# A nanobody against shikimate kinase

The target was shikimate kinase from Eubacteriales.

Target sequence: MKNIVLIGFMGTGKTTVGRRLALRLGLEFIDTDAEIERVAGKTIQDIFARHGLIRFRSEEALVIKRLSLQGGRVVATGGGAVLDSKNVDSLKKNGVLVRLTAPPEVIVQRVGKRRNRPLLNHGGALLETVQRLMREREEIYGQAADFTVDTGALSKDETVERIVSFLRKDVD

Starting nanobody sequence: QVQLQESGGGLVQPGGSLRLSCAASGSIFLLGFTGWYRQPPGKQREWVATISTFGKAIYADSVKGRFAISRDNAKNTVYLQMNDLKPEDTAVYYCNAVFESGQSWGQGTQVTVSS

Predicted starting complex, target first:
């Protein structure tokens, strides 16, 4: 069985949906960011701070390559993982790529919950930033994905069942 | 693109203090990590301090206990309070913001600690 790989922009629910999907299918769940930290023995914040973005992307690519040697797991990726076409190639060798997306307004609300939120009501600067980043990423996420689910109007369980229905159409 | 602007550098005596500011043109500090780096004369750029979106701060050993990084989300600004400054702290200080696959750098602000 191929891996089920969740891709998409930050705030689309990859980790939460991924955990529920793995439970629903009786599969192991892996978050690539957590796996990078486990292998490195340090947090992603420490990797960036001490070694920089290029090193983090190298560690991410190695984790993705290793995970793609085996199937049968649900894998949540970091939002920037598929911006490297080599990562997409690795994931597709043994995986079905499911894109989670959401309206920019929903993403802003989800990101805003992780801190105090006076800025969300003031000028929409975060919304404009998210909109721009999503436009820049739209083609890459769209071309990488085998299936896309907009999570903005769906519960987590509805999202999981949409993914399960897609998987059943192809293979049991 | 997001622009970062450092300020607050200058000339200071050993043992003195400075507060550096890094202002962003967007809400970039809400999306990722923000940090301070420095480049001493004739040396490679080195890491100083980083703050996460949730306010967790980490420091290089050489500045721990003397420097404090903080953030003001309402102003989209990150600060570096530098206390007990030493001649070896002399450098150009750069602000950096990182999220997903990208990063932005400021142009730097000079800090000189004269003996």
């Amino acid at each position: 069985m191929k891996n089920i790989v969740l891709i998409g922009f930050m705030g689309t629910g990859k980790t939460t949906v991924g955990r529920r999907l793995a439970l629903r299918l009786g599969l192991e769940f892996i978050d690539t960011d957590a796996e990078i930290e486990r292998v490195a023995g340090k947090t992603i914040q420490d990797i960036f701070a001490r070694h920089g973005l290029i090193r983090f992307r190298s560690e991410e690519a190695l984790v993705i390559k290793r995970l793609s040697l085996q199937g049968g797991r649900v894998v949540a990726t970091g939002g920037g993982a598929v911006l490297d076409s080599k990562n997409v190639d690795s994931l597709k060798k043994n995986g079905v790529l499911v894109r989670l997306t959401a309206p920019p307004e929903v993403i802003v609300q989800r990101v805003g919950k992780r801190r105090n939120r006076p800025l969300l009501n003031h000028g929409g600067a975060l919304l404009e930033t998210v909109q721009r980043l999503m436009r820049e990423r739209e083609e890459i996420y769209g071309q990488a994905a085998d299936f896309t689910v907009d999570t903005g109007a769906l519960s987590k369980d509805e999202t999981v069942e949409r993914i399960v229905s897609f998987l059943r159409k192809d293979v049991d | 693109q997001v622009q970062l602007q450092e300020s607050g550098g200058g000339l200071v005596q050993p043992g003195g203090s400075l507060r550096l500011s890094c202002a962003a043109s967007g809400s970039i500090f809400l999306l990722g990590f923000t940090g301070w780096y420095r480049q001493p004369p004739g040396k490679q750029r080195e890491w100083v301090a980083t703050i996460s979106t949730f306010g967790k701060a980490i420091y290089a050993d050489s500045v721990k206990g003397r420097f404090a990084i903080s953030r003001d989300n309402a102003k989209n600004t990150v600060y570096l309070q530098m206390n007990d400054l030493k001649p070896e702290d002399t450098a150009v200080y750069y602000c950096n913001a990182v999220f997903e696959s990208g990063q932005s750098w400021g142009q730097g602000t000079q800090v000189t600690v004269s003996s």

All structures and binding outcomes described here were predicted from modeled complexes, and none was measured.

## CDR1 and CDR2 near the target's R115 and Q45

As a result of T53D, predicted affinity decreased. In the starting design, T53 of CDR2 lay against the target's R115 and hydrogen-bonded to it through the backbone. Aspartate might seem a natural partner for arginine, but the variant could not be placed reliably on the target. A carboxylate is costly to strip of water, and the geometry here may have offered too little in return. The starting sequence remained the working design.

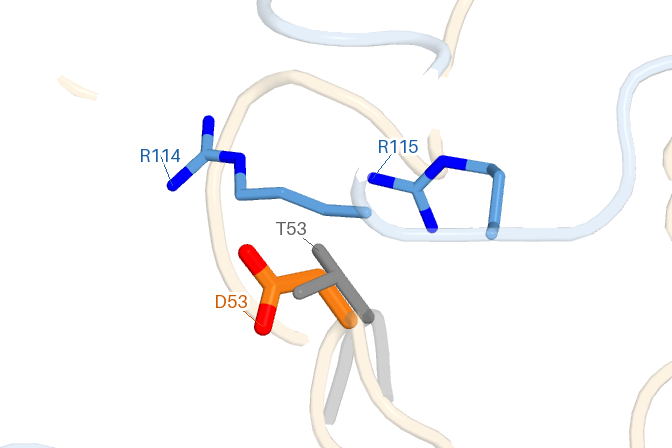
T53D, overlaid on the earlier design's pose near target residues R114 and R115, with the old side chain in gray, the new one in orange and the target's residues in blue. Only one of the repeated predictions is pictured each time, with dashes for its possible hydrogen bonds; the discussion ignores those that don't recur across predictions.

As long as F33V was included, the binder was predicted to fall far short of the working design. The ring of F33, in CDR1, had rested on the target's I44, Q45 and F48. With valine, modeling gave no dependable binding mode, plausibly because the short, branched side chain could not span that surface. F33 was kept.

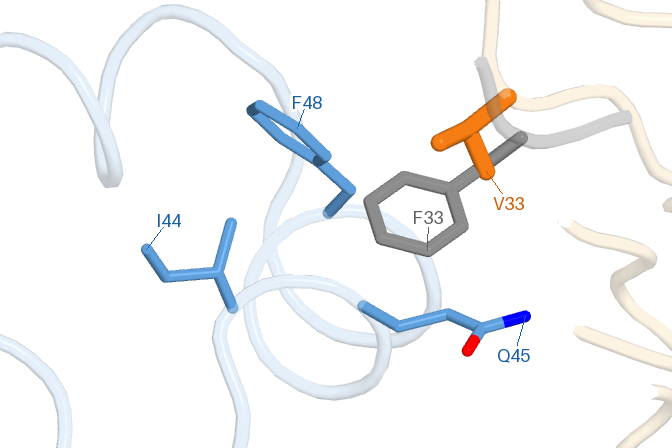
F33V, with target residues I44, Q45 and F48.

For modeled binding to the target, L30F was strongly unfavorable. L30 of CDR1 had nestled against the target's R115 and L126, with a hydrogen bond from its backbone to R115. The variant's position on the target was uncertain. Since both side chains are hydrophobic, the size and rigidity of the ring were the likely difficulty, and leucine stayed.

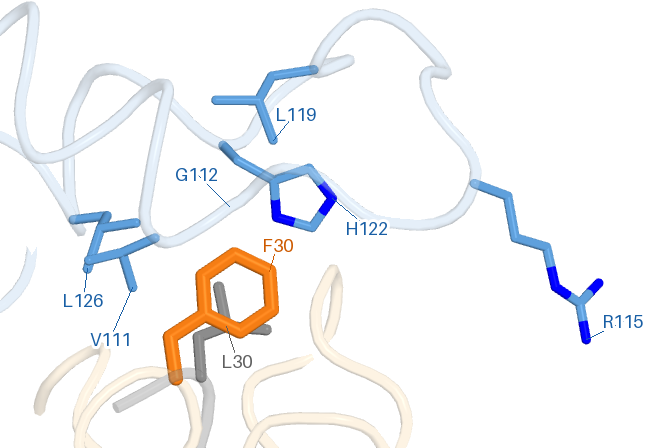
L30F, with target residues V111, R115, L119, H122 and L126.

Introduced into this binder, S52L was a major setback for predicted binding. S52 of CDR2 had only grazed the target's Q45, so its contacts did not explain why the variant yielded no trustworthy complex. Leucine may have needed more room than was available, or disturbed the loop. It was not adopted.

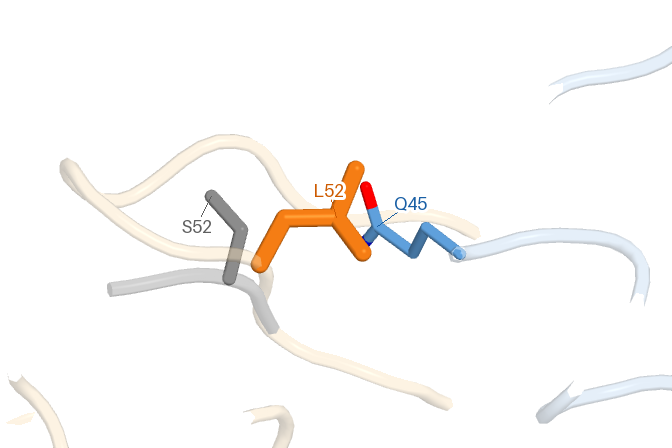
S52L, overlaid on the earlier design's pose beside target residue Q45.

## The margins at the target's L53 and R114

Computed affinity following G102T turned out higher. G102 of CDR3 had made glancing contact with the target's L53, and threonine brushed both L53 and the target's R137. Such light contacts hardly accounted for the gain. One possibility is that replacing flexible glycine steadied the loop in its bound shape. G102T entered the working design.

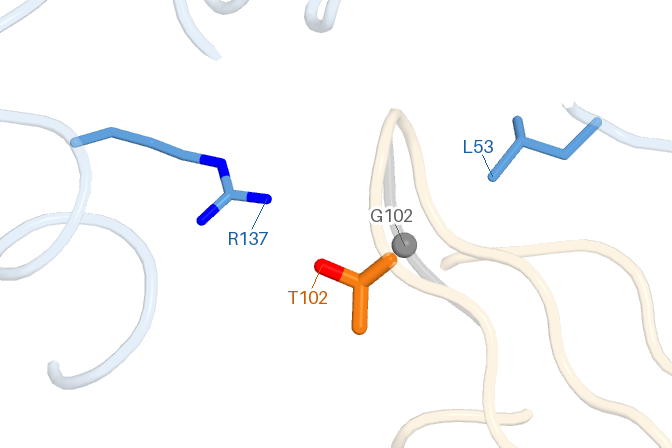
G102T, with target residues L53 and R137.

After F54E, predicted affinity held about level. In the working design, F54 of CDR2 only skimmed the target's R114, while glutamate came within marginal reach of R114 and R115 without forming a salt bridge. The position appeared too loosely engaged for either a ring or a complementary charge to matter much. F54 was left in place.

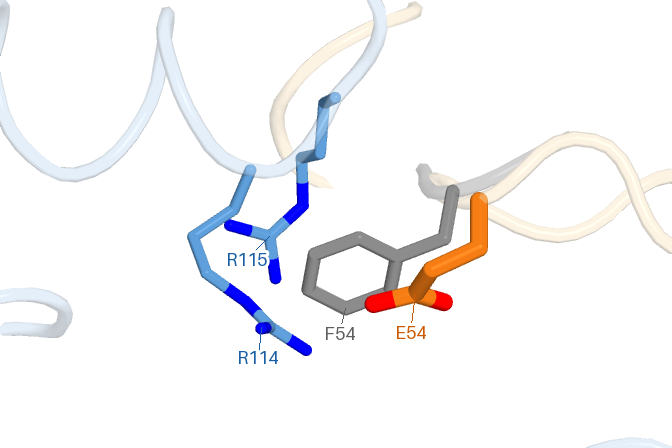
F54E, with target residues R114 and R115.

## CDR1 and CDR3 around the target's M10 and R57

With L31H included, the binder was expected to underperform the working design by a wide margin. L31 of CDR1 had sat among the target's M10, L126 and V130, all nonpolar. No reliable complex emerged with histidine, whose polar ring would probably have lacked hydrogen-bond partners in that patch. The substitution was dropped.

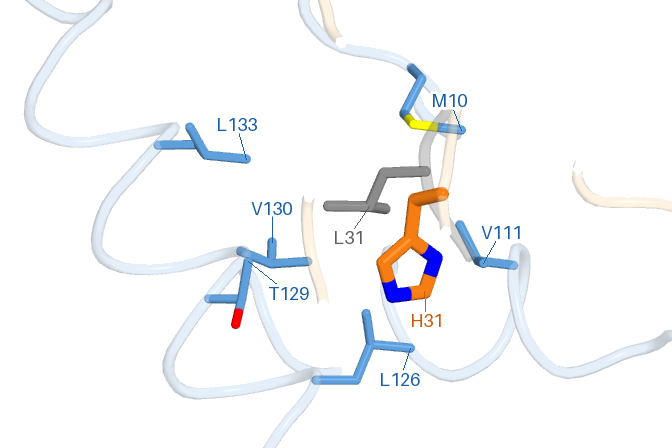
L31H, overlaid on the earlier design's pose among target residues M10, V111, L126, T129, V130 and L133.

The pairing of S101L with the target was computed to be unfavorable. S101 of CDR3 had formed a hydrogen bond to the target's R57, whereas leucine leaned against R57 and L83. Either the lost polar contact or the added bulk could have been responsible, and this variant alone could not separate them. Serine was retained.

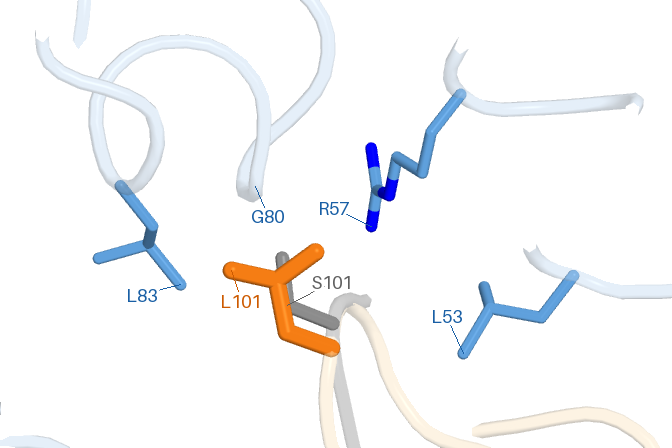
S101L, with target residues L53, R57, G80 and L83.

Placed in the working design, E100T was a severe setback for modeled binding. E100 of CDR3 had formed a salt bridge with the target's R137, fitted against G79 and G80, and used its backbone to hydrogen-bond to R57. The variant had no well-defined placement. Threonine is shorter and uncharged, so loss of the ion pair was a likely cause. E100 stayed.

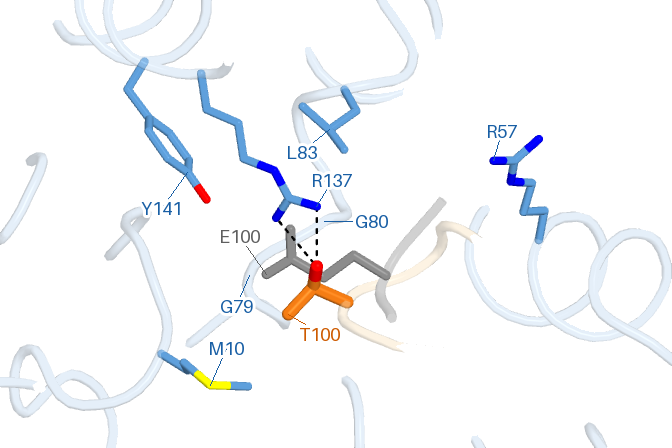
E100T, with target residues M10, R57, G79, G80, L83, R137 and Y141.

Predicted affinity following S101V turned out essentially unchanged. Like leucine, valine exchanged the hydrogen bond to the target's R57 for packing against R57 and L83. Because valine did so at no evident cost, leucine's penalty more likely came from its size or shape than from the missing bond alone. The working design kept S101.

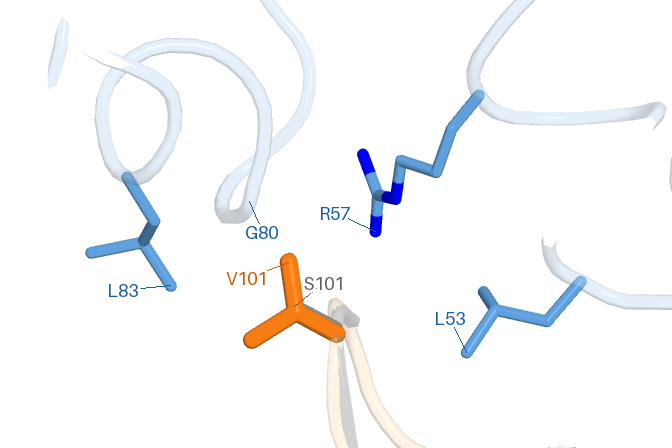
S101V, with target residues L53, R57, G80 and L83.

## The helical surfaces at the target's L126 and F48

With S27T, modeled affinity held roughly steady. S27 of CDR1 had rested on the target's L126 and hydrogen-bonded to that residue's backbone, while its own backbone bonded to the target's T129. Threonine preserved only the packing, and elsewhere the binder's T53 settled against the target's R115. The hydrogen bonds therefore seemed dispensable or readily offset. S27T was not carried forward.

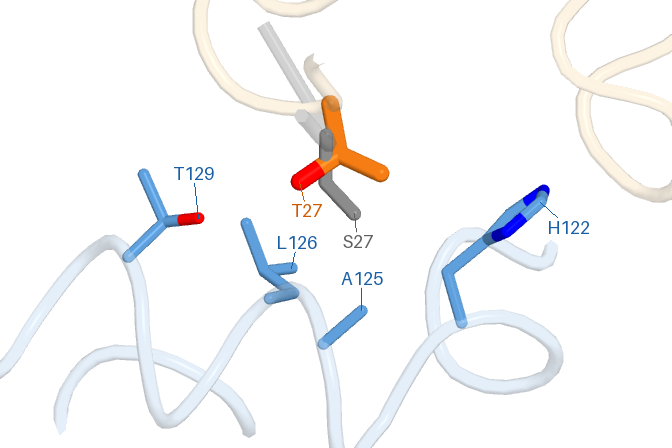
S27T, with target residues H122, A125, L126 and T129.

Provided it carried V98F, the binder was predicted to outbind the working design. V98 of CDR3 had contacted the target's F48, and phenylalanine reached both F48 and L53. Elsewhere, the binder's S27 lost its hydrogen bonds to L126 and T129, and its E100 traded contact with the target's G80 for M10. Broader hydrophobic coverage by the ring probably outweighed the losses. V98F joined G102T in the working design.

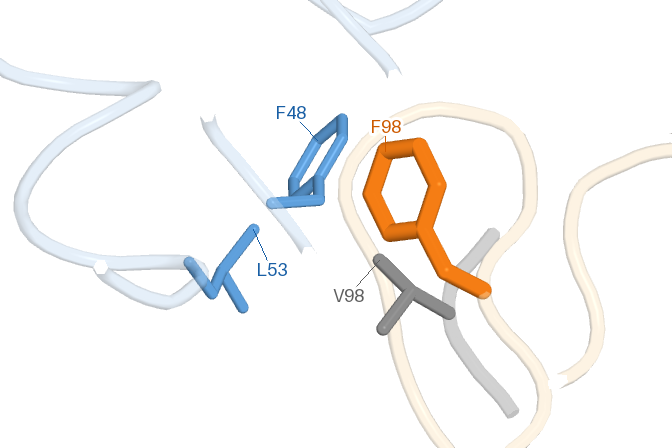
V98F, with target residues F48 and L53.

On predicted recognition of the target, F33Y had little effect. Tyrosine lay on the target's I44 and Q45 just as phenylalanine did in the working design, although the binder's E100 lost its contact with M10. Taken with F33V, this suggested that the site needed a large aromatic surface and was indifferent to an added hydroxyl. F33 remained.

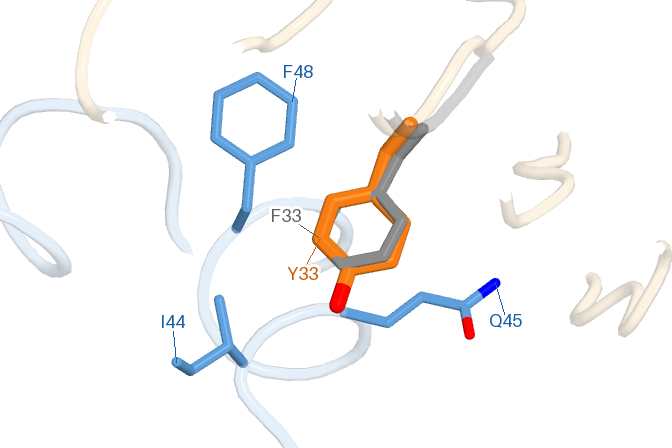
F33Y, with target residues I44, Q45 and F48.

Introduced into the working design, S27A was an improvement for computed binding. By this stage, serine only packed against the target's L126. Alanine kept that contact and regained the backbone hydrogen bond to T129. The binder's L30 also met L126, and the backbone of its framework residue N73 bonded to the target's H122, while E100 of CDR3 parted from M10. Removing a hydroxyl that no longer had a partner on the target may have let CDR1 sit more snugly. S27A was carried forward.

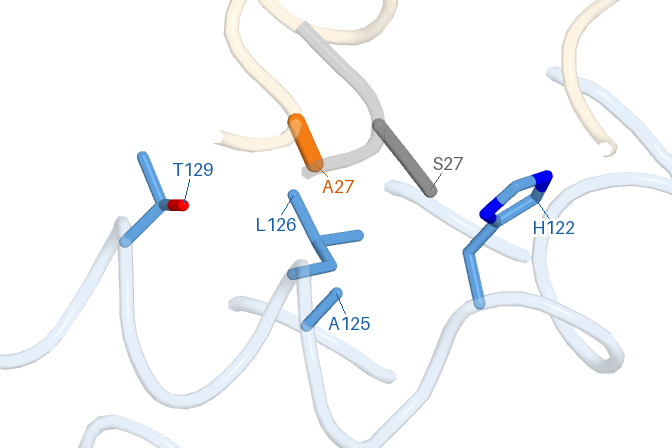
S27A, with target residues H122, A125, L126 and T129.

## The surfaces at the target's F9 and R50

Expected affinity following F99N turned out much lower. F99 of CDR3 had pressed against the target's F9, M10, L133 and R137, whereas asparagine scarcely reached L133 and R137. The binder's neighboring S101 lost its hydrogen bonds to R57 and E60 and its contact with G80. The binder's F33 gained contact with the target's F48, and its E100 with M10 and R57, but these apparently could not replace a ring filling a largely hydrophobic site. F99 was kept.

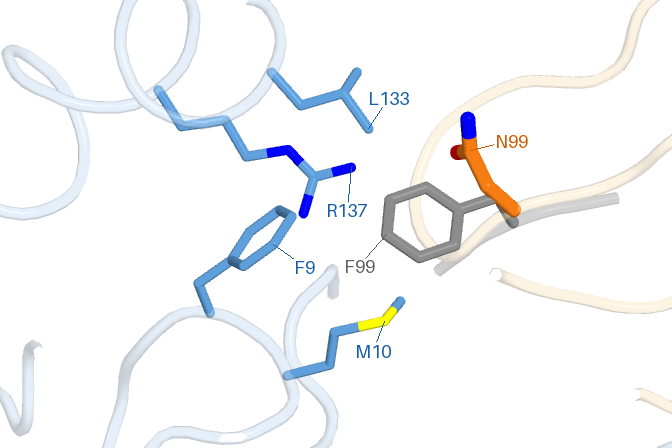
F99N, with target residues F9, M10, L133 and R137.

After Y59W, predicted affinity stayed about where it was. Both tyrosine and tryptophan at this CDR2 position had only the faintest contact with the target's R50, so the larger ring seemed to have little to engage. A new hydrogen bond from the backbone of the binder's Q1 to the target's E136 brought no evident benefit. Y59W was not adopted.

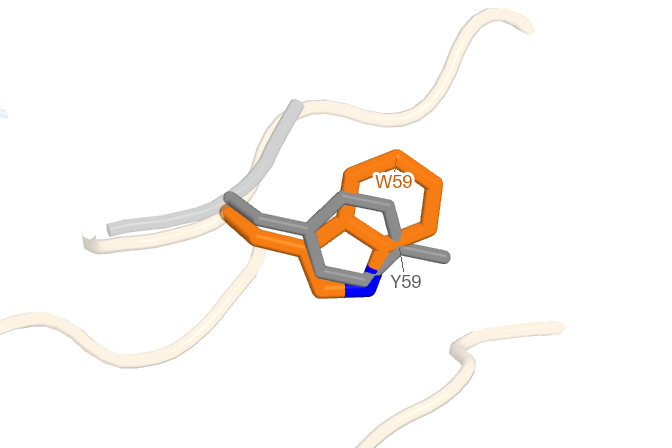
Y59W, with no target residue close enough to be drawn.

## The interface as a whole

The best design was S27A+V98F+G102T, which was predicted to bind far better than the starting nanobody.

Final sequence: QVQLQESGGGLVQPGGSLRLSCAASGAIFLLGFTGWYRQPPGKQREWVATISTFGKAIYADSVKGRFAISRDNAKNTVYLQMNDLKPEDTAVYYCNAFFESTQSWGQGTQVTVSS

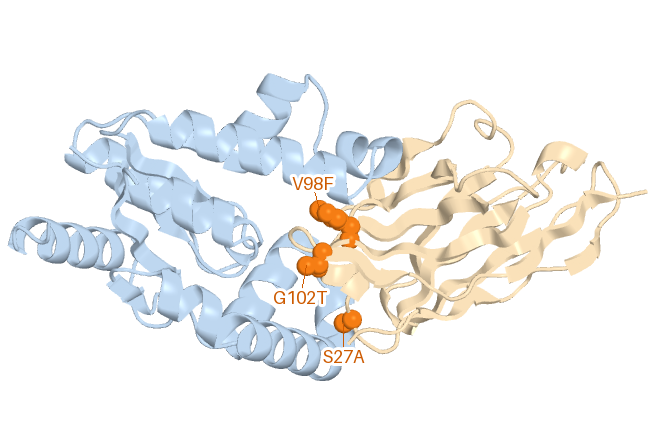
The final complex, with the target in pale blue, the binder in pale orange and the side chains of S27A+V98F+G102T as orange spheres.

The predictions favored an interface carried mainly by CDR1 and CDR3. In CDR3, they favored aromatic rings at position 98, over the target's F48, L53 and F56, and at position 99, against its F9, M10, L133 and R137. Beside these belonged a glutamate at position 100, paired with R137. In CDR1, they favored leucines at positions 30 and 31 around the target's L126, and phenylalanine or tyrosine at position 33 on its I44 and Q45.

Around these anchors, the models preferred compact binder residues: alanine at 27, serine at 52, threonine at 53, serine or valine at 101, and threonine over glycine at 102. Positions 54 and 59 tolerated the substitutions tried but gained nothing from them. The changes to avoid, on these predictions, were shrinking the rings at 33 or 99, putting a polar residue at 31, removing the charge at 100, placing aspartate at 53 and adding much bulk at 30, 52 or 101.